Client: The target is a bacterial four helix bundle protein, and the binder is a minibinder.

Target sequence: MTLSIEVYRATSRFPVSERYGLTSQVRRAAVSVPSNIAEGFGREDTPDMLRFFRIARGSLFELRTQLLIARKLEFLPADDAPTELIEETDRVLQALIRSLQPDKPRPRHDKHPATTIELEVP

Starting binder: DNEFDIRALIKAFRIFQLSYPIVEIIKEESSEEDEEEEEEEERMKKVYKKFLKHLLRHVKRIDGDSEVKKELIKKIEEQLKELQ

Co-folded model of the target and the binder:
């Protein structure tokens, strides 16, 4: 149901040989998201908060890539539960970032909705 | 200056809801081979407490006493109690 649980469950099926490799990297990325958001809320000025929120978003993209690699290596037999949670988390995190800078949307993503399909990169 | 719109703070609470819970699952599987997971659980619990405490501080700084603000405060405080 939540991103961290789904990542933990998905990685529990990884081979033991990945314990200090891909498994560790995936779990570390999943933990980085809430950690960096907590750091952002602890900062006193908005530019510093936004920096941490953007780092958290970078961790989401790293996580997406690592899960794609795991799927191609066939460590993950099923589709998509962590992927849907990653996308929902990113949508909410983008909305949080935008609410702090209403005058500075990211220029690339929004006016070309032709992509109903592809992985997005921020 | 560091004022958030209440809607932004609701979004932050949703991120907590999406990313919280690993603490609850790890707690159910206590065994000797899970000592590293118990240490990770405690570390994550501290992260989520920090998240909620900072968020609560920002919510309380919003002017006014809207019903949305009161409800958000209540939900955050309930989650903090559960992490105790």

All structures and binding effects here are computed, not measured, and may be mistaken.

What happens with the binder mutations S19A, E37K and F51I? On the target, Ser19 hydrogen-bonds to Ser4 and touches Pro34, Glu37 meets Tyr8, and Phe51 rests against Ile37, Ala38 and Phe41.

Consultant: Together they are computed to be strongly unfavorable, and the binder can't be placed reliably. Losing an aromatic ring beside that hydrophobic patch may matter, but the effects can't be separated.

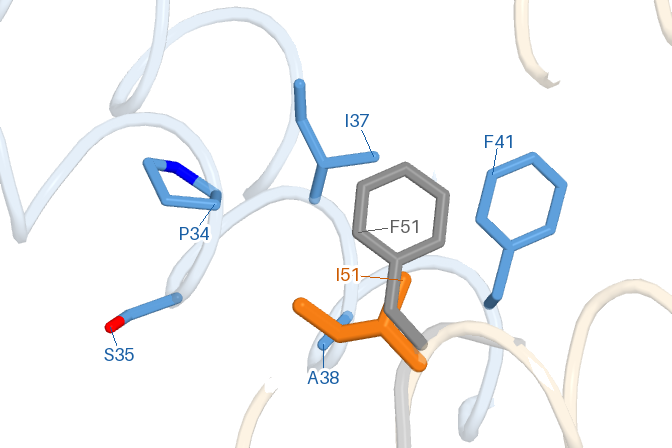
F51I near target Ile37, Ala38 and Phe41, with the old side chain gray, the new one orange and target residues blue. Only one of the repeated predictions is pictured each time, with dashes for its possible hydrogen bonds; some don't hold up in repeat predictions, and the text doesn't count them.

Client: What about R14Y? Arg14 forms a salt bridge with target Glu88 and lies against Val92.

Consultant: This design is less likely to bind, by the model. Tyr14 touches both residues and hydrogen-bonds to Glu88, but a neutral ring probably suits that acidic neighborhood less than a positive charge.

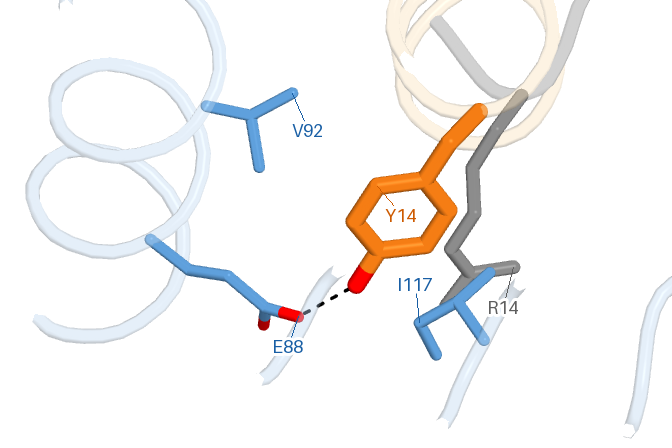
R14Y beside target Glu88 and Val92.

Client: And K11V? Lys11 stretches across target Val92, Ala95 and Leu96.

Consultant: The mutation is computed to be unfavorable. Of those contacts, Val11 keeps only Val92, and new ones elsewhere with the target's tail don't compensate. Lysine's long hydrocarbon stem probably covers surface that valine can't reach.

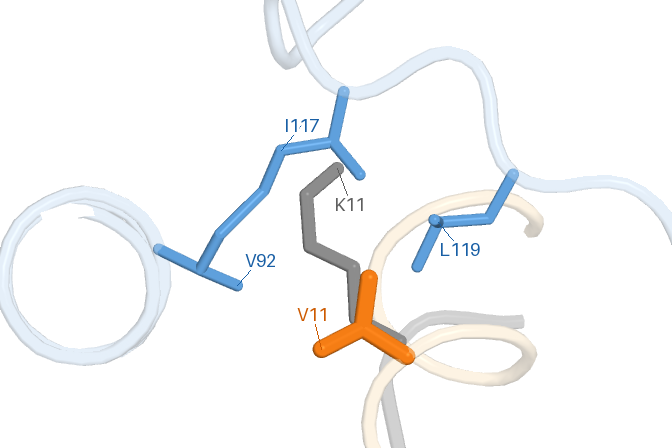
K11V with target Val92, Ile117 and Leu119.

Client: How do H54N, R57K and H58A fare? His54 touches target Phe41 and Gly42, Arg57 grazes Phe41, and His58 both contacts Phe41 and hydrogen-bonds to its backbone.

Consultant: By the model, binding becomes less likely, with no dependable placement. Both histidine rings leave Phe41, and alanine's side chain can't hydrogen-bond, which may explain it. The starting design remains the working design.

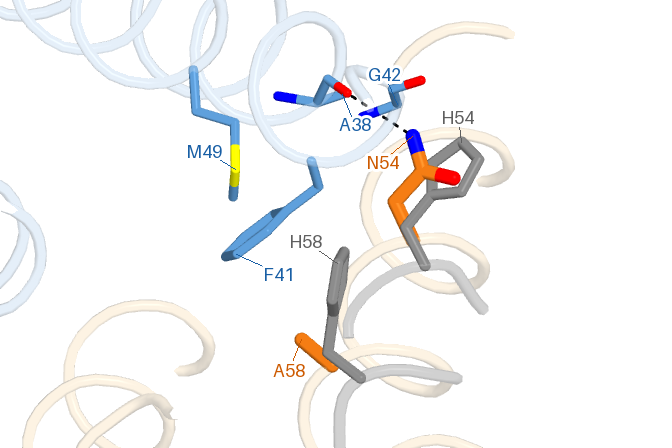
H54N and H58A around target Phe41 and Gly42.

Client: Take L18M, Y20E and V47S. Leu18 lies against target Glu88 and Thr89 and shares a backbone hydrogen bond with Leu3. Tyr20 brushes target Thr2, while Val47 contacts Pro34 and Ser35.

Consultant: These are computed to be highly unfavorable, leaving the binder's position uncertain. Polar serine may cover target Pro34 poorly, though either other mutation could be responsible.

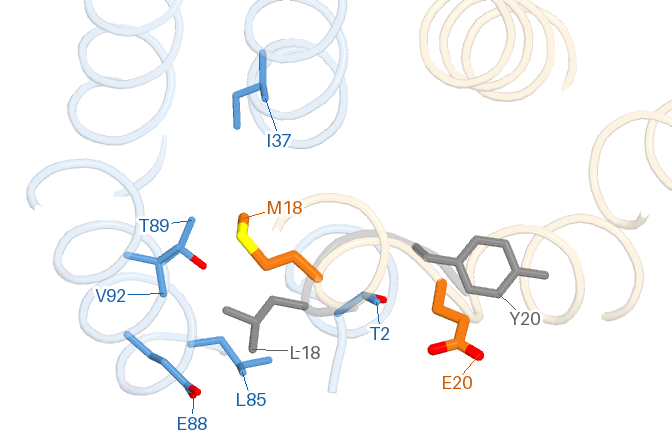
L18M and Y20E with target Thr2, Glu88 and Thr89.

Client: What of I26V, K27V and E36D? Ile26 and Lys27 have no lasting target contact, and Glu36 pairs with target Arg19.

Consultant: The model makes this design more likely to bind, so it becomes the working design. Binder Val26 now meets target Arg27, while Val27 and Asp36 have no consistent partner. Removing a positive charge near an arginine-rich surface might help, but no mutation can be credited individually.

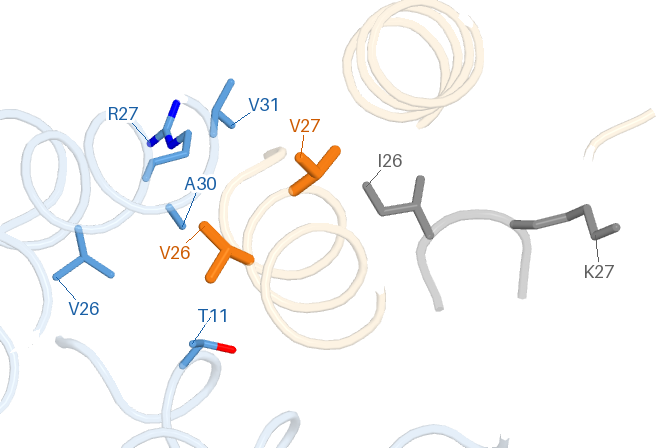
I26V and K27V near target Val26, Arg27 and Ala30.

Client: Suppose we add S19D, E24D and F51Y. Ser19 now skims target Pro34 and Thr89, Glu24 has no regular contact, and Phe51 touches target Ile37.

Consultant: That combination is computed to be very unfavorable, and no convincing complex emerges. A new charge and a hydroxyl near largely nonpolar surface could both be costly to bury.

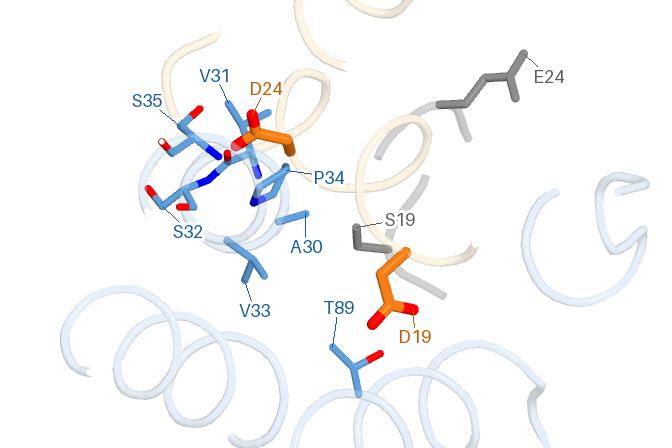
S19D and E24D with target Val33, Pro34 and Thr89.

Client: What does S30T do? Ser30 hydrogen-bonds to target Arg27.

Consultant: It makes the design far more likely to bind, by the model, and joins the working design. Thr30 hydrogen-bonds to Arg27, including through a backbone group, and touches target Thr23. The binder shifts: its Glu29 pairs with target Arg71 and its Glu32 hydrogen-bonds to target Tyr20, though its Met44 leaves target Val31. Threonine keeps the hydroxyl and adds a methyl, which plausibly seats this end of the helix better.

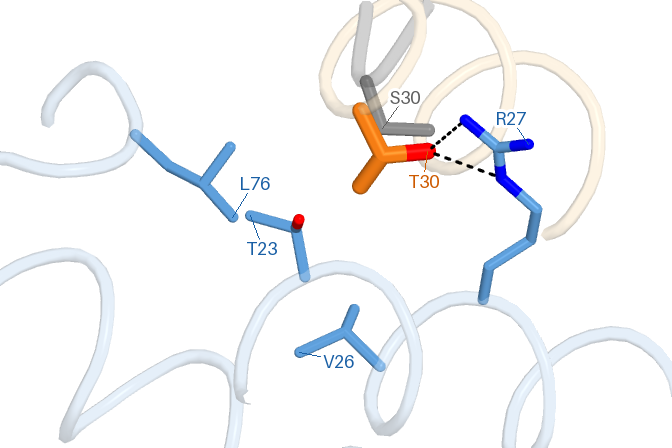
S30T with target Thr23 and Arg27.

Client: How about N2P, S19A and I25M? Asn2 hydrogen-bonds to the backbone of target Glu44 and touches Asp45. Ser19 and Ile25 lightly contact target Thr89 and Pro82, respectively.

Consultant: The set is computed to be about neutral and isn't kept. Pro2 sits against target Glu44, Asp45 and Met49, Met25 reaches Pro82 more fully, and Ala19 still grazes Thr89. Binder Glu32 loses its hydrogen bond to target Tyr20, so gains and losses may cancel.

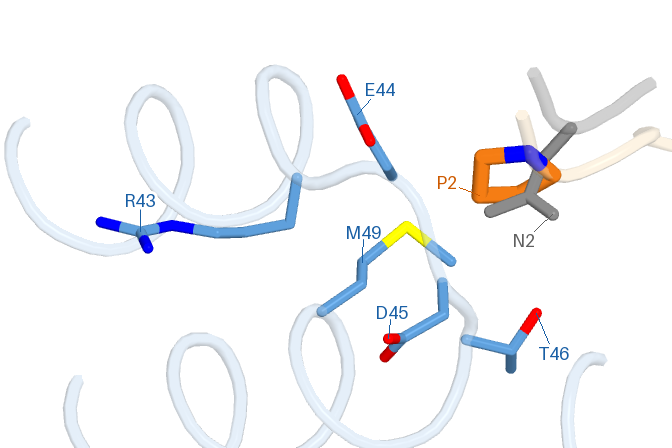
N2P beside target Glu44, Asp45 and Met49.

Client: And E37D? Glu37 has no persistent target contact in the working design.

Consultant: Binding is less likely, by the model. Asp37 just reaches target Arg27, while binder Asp36 loses a salt bridge to that arginine and Glu32 leaves target Tyr20. The shorter side chain may unsettle its neighbors, since aspartate supports helices less well than glutamate.

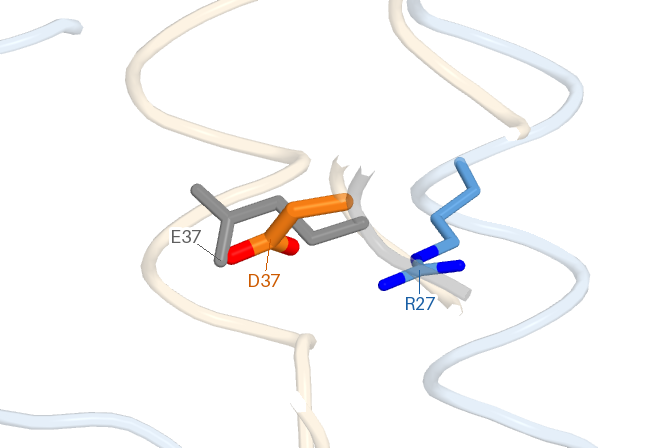
E37D near target Arg27.

Client: Consider V23Y, S31T and K50A. Val23 nestles against target Ala30 and Pro34, Ser31 hydrogen-bonds to target Arg27, and Lys50 pairs with target Glu39.

Consultant: They are computed to be severely unfavorable, with no trustworthy placement. Tyrosine may be too large for valine's space, and alanine can't form the salt bridge. Either could contribute, as could Thr31.

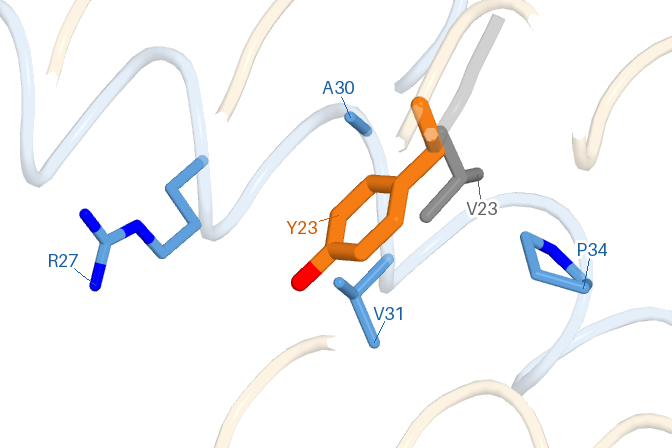
V23Y with target Ala30, Val31 and Pro34.

Client: What comes of A12L, I25L and F51S? Ala12 touches target Phe41, Ile25 skims Pro82, and Phe51 covers Pro34 and Ile37.

Consultant: The design is much less likely to bind, by the model. The binder shifts, putting Leu12 against target Phe41, Val92 and Leu96, Leu25 against Tyr8, and Ser51 against Ala38. Binder Phe4 loses target Phe41 and Met49. Added bulk at position 12 may pry the surfaces apart, while serine leaves the phenylalanine's space unfilled.

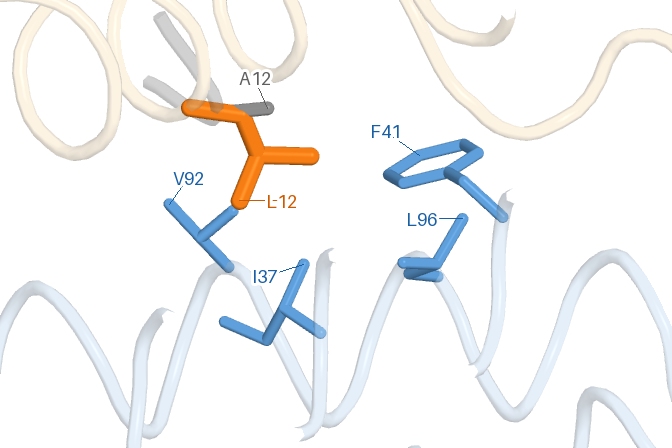
A12L among target Phe41, Val92 and Leu96.

Client: What about L9F, I15D and L18M? On the target, Leu9 contacts Phe41, Ile15 contacts Val92 and Leu93, and Leu18 contacts Glu88 and Thr89.

Consultant: The computed effect is strongly unfavorable, and the model can't settle on an arrangement. My main suspect is Asp15, which brings a charge to a hydrophobic patch, but it isn't tested alone.

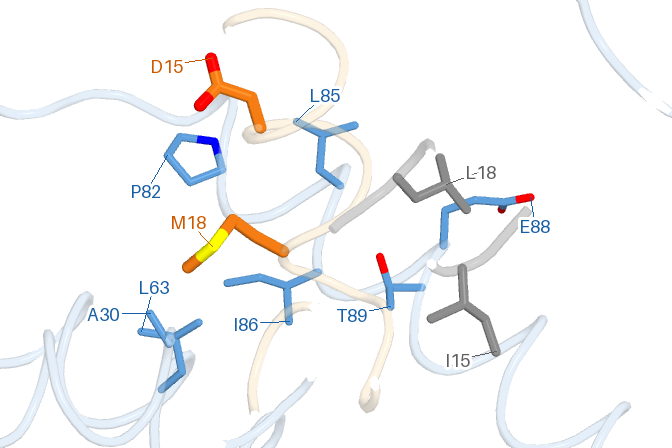
L18M and I15D with target Leu85, Glu88 and Thr89.

Client: And S19A by itself? Ser19 makes only glancing contact with target Thr89.

Consultant: Alone, it is computed to be unfavorable. Ala19 keeps that light contact, while binder Glu32 and Asp36 lose target Tyr20 and Arg27. The local contacts don't explain this, and the neutral set containing S19A suggests that its effect depends on context.

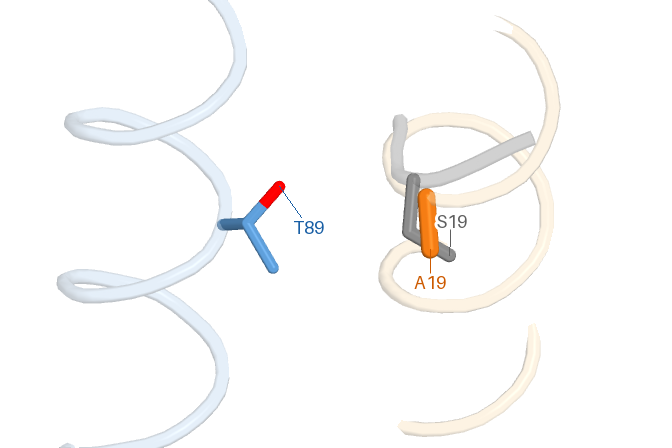
S19A beside target Thr89.

Client: How does E29L fare? Glu29 forms a salt bridge with target Arg71.

Consultant: By the model, binding is far less likely, and the binder has no reliable position. Leucine can't pair with arginine, so that charge pair probably helps hold this end of the helix.

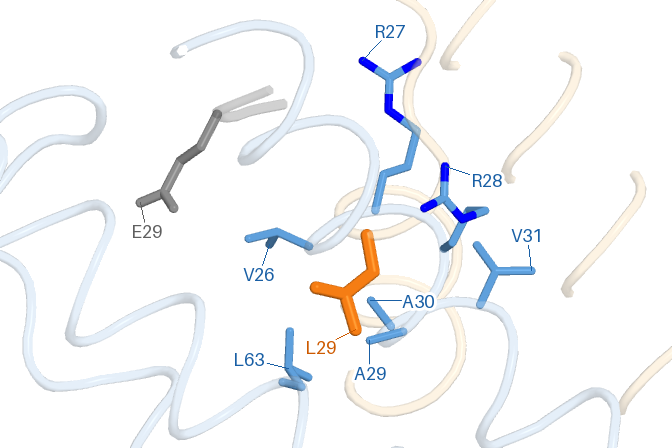
E29L with target Val26, Arg27 and Ala30.

Client: What happens with R14L? In the working design, Arg14 lies against target Val92.

Consultant: It is computed to be very unfavorable. Leu14 hardly reaches Val92, and distant links are lost, including binder Glu29 with target Arg71. Taken with the tyrosine result, this suggests that the site prefers a long, positive side chain, even when no salt bridge is evident.

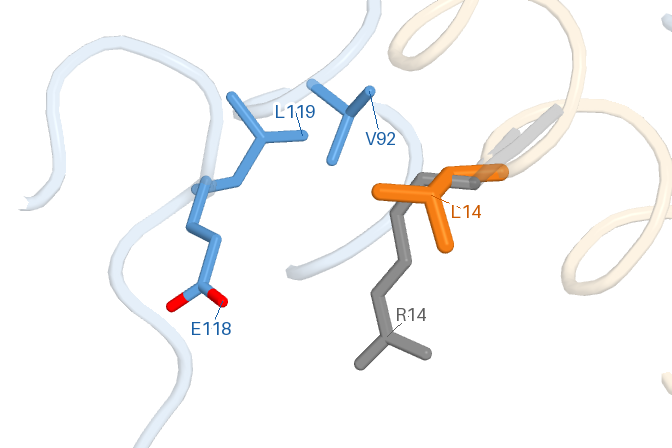
R14L near target Val92.

Client: What of A12G, I15V and P21S? Ala12 touches target Phe41, Ile15 sits against Val92 and Leu93, and Pro21 meets Leu85.

Consultant: This design is more likely to bind, by the model, and becomes the working design. Val15 keeps its partners and adds target Ile37 and Thr89. Gly12 only brushes Phe41 and Leu96, as Ser21 does Leu85. Binder Phe16 gains target Pro34 and Ile37, and Ser19 gains Val33. Smaller side chains may let the helix sit closer, and removing proline may regularize it, but their shares are unknown.

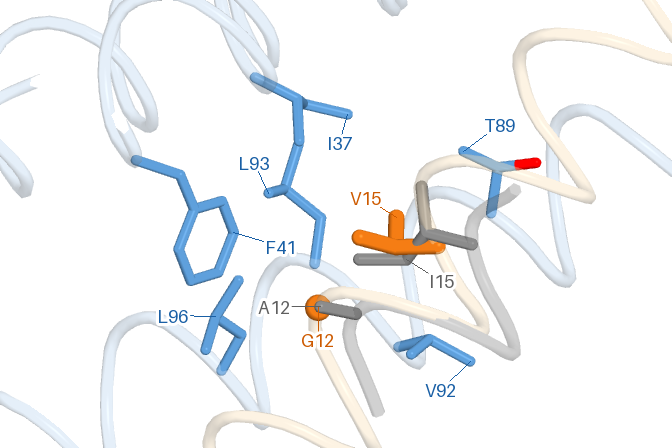
I15V and A12G with target Ile37, Phe41, Val92 and Leu93.

Client: Which design is best overall?

Consultant: That one, which carries A12G, I15V, P21S, I26V, K27V, S30T and E36D. The model makes it far more likely to bind than the starting design.

Final binder: DNEFDIRALIKGFRVFQLSYSIVEIVVEETSEEDEDEEEEEERMKKVYKKFLKHLLRHVKRIDGDSEVKKELIKKIEEQLKELQ

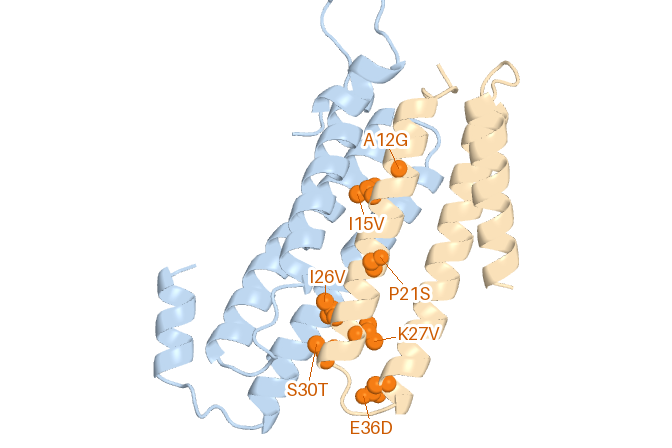
The whole final complex, with the target pale blue, the binder pale orange and side chains that differ from the start as orange spheres.

Client: So what does this target want from a binder?

Consultant: The predictions favor a closely fitting nonpolar face with polar anchors around it. Binder Val15, Phe16, Val23 and Phe51 cover the target surface around Pro34, Ile37 and Val92, while Leu18 lies against Thr89. Binder Leu9, Phe51, His54, Leu55 and His58 surround target Phe41. A small residue seems to suit position 12. Most of this evidence comes from combined mutations, so the individual preferences are tentative.

Single mutations give clearer predictions. They favor threonine at binder position 30 for target Thr23 and Arg27, and glutamate at 29 for target Arg71. They also favor long, positive side chains at 11 and 14, along the target helix bearing Glu88 and Val92, and keeping binder Ser19 and Glu37.

The predictions argue against trading those charged residues for shorter hydrophobic ones. With less certainty, they also argue against acids at binder positions 15 and 19, bulk at 12 and 23, and replacing the rings at 51, 54 and 58.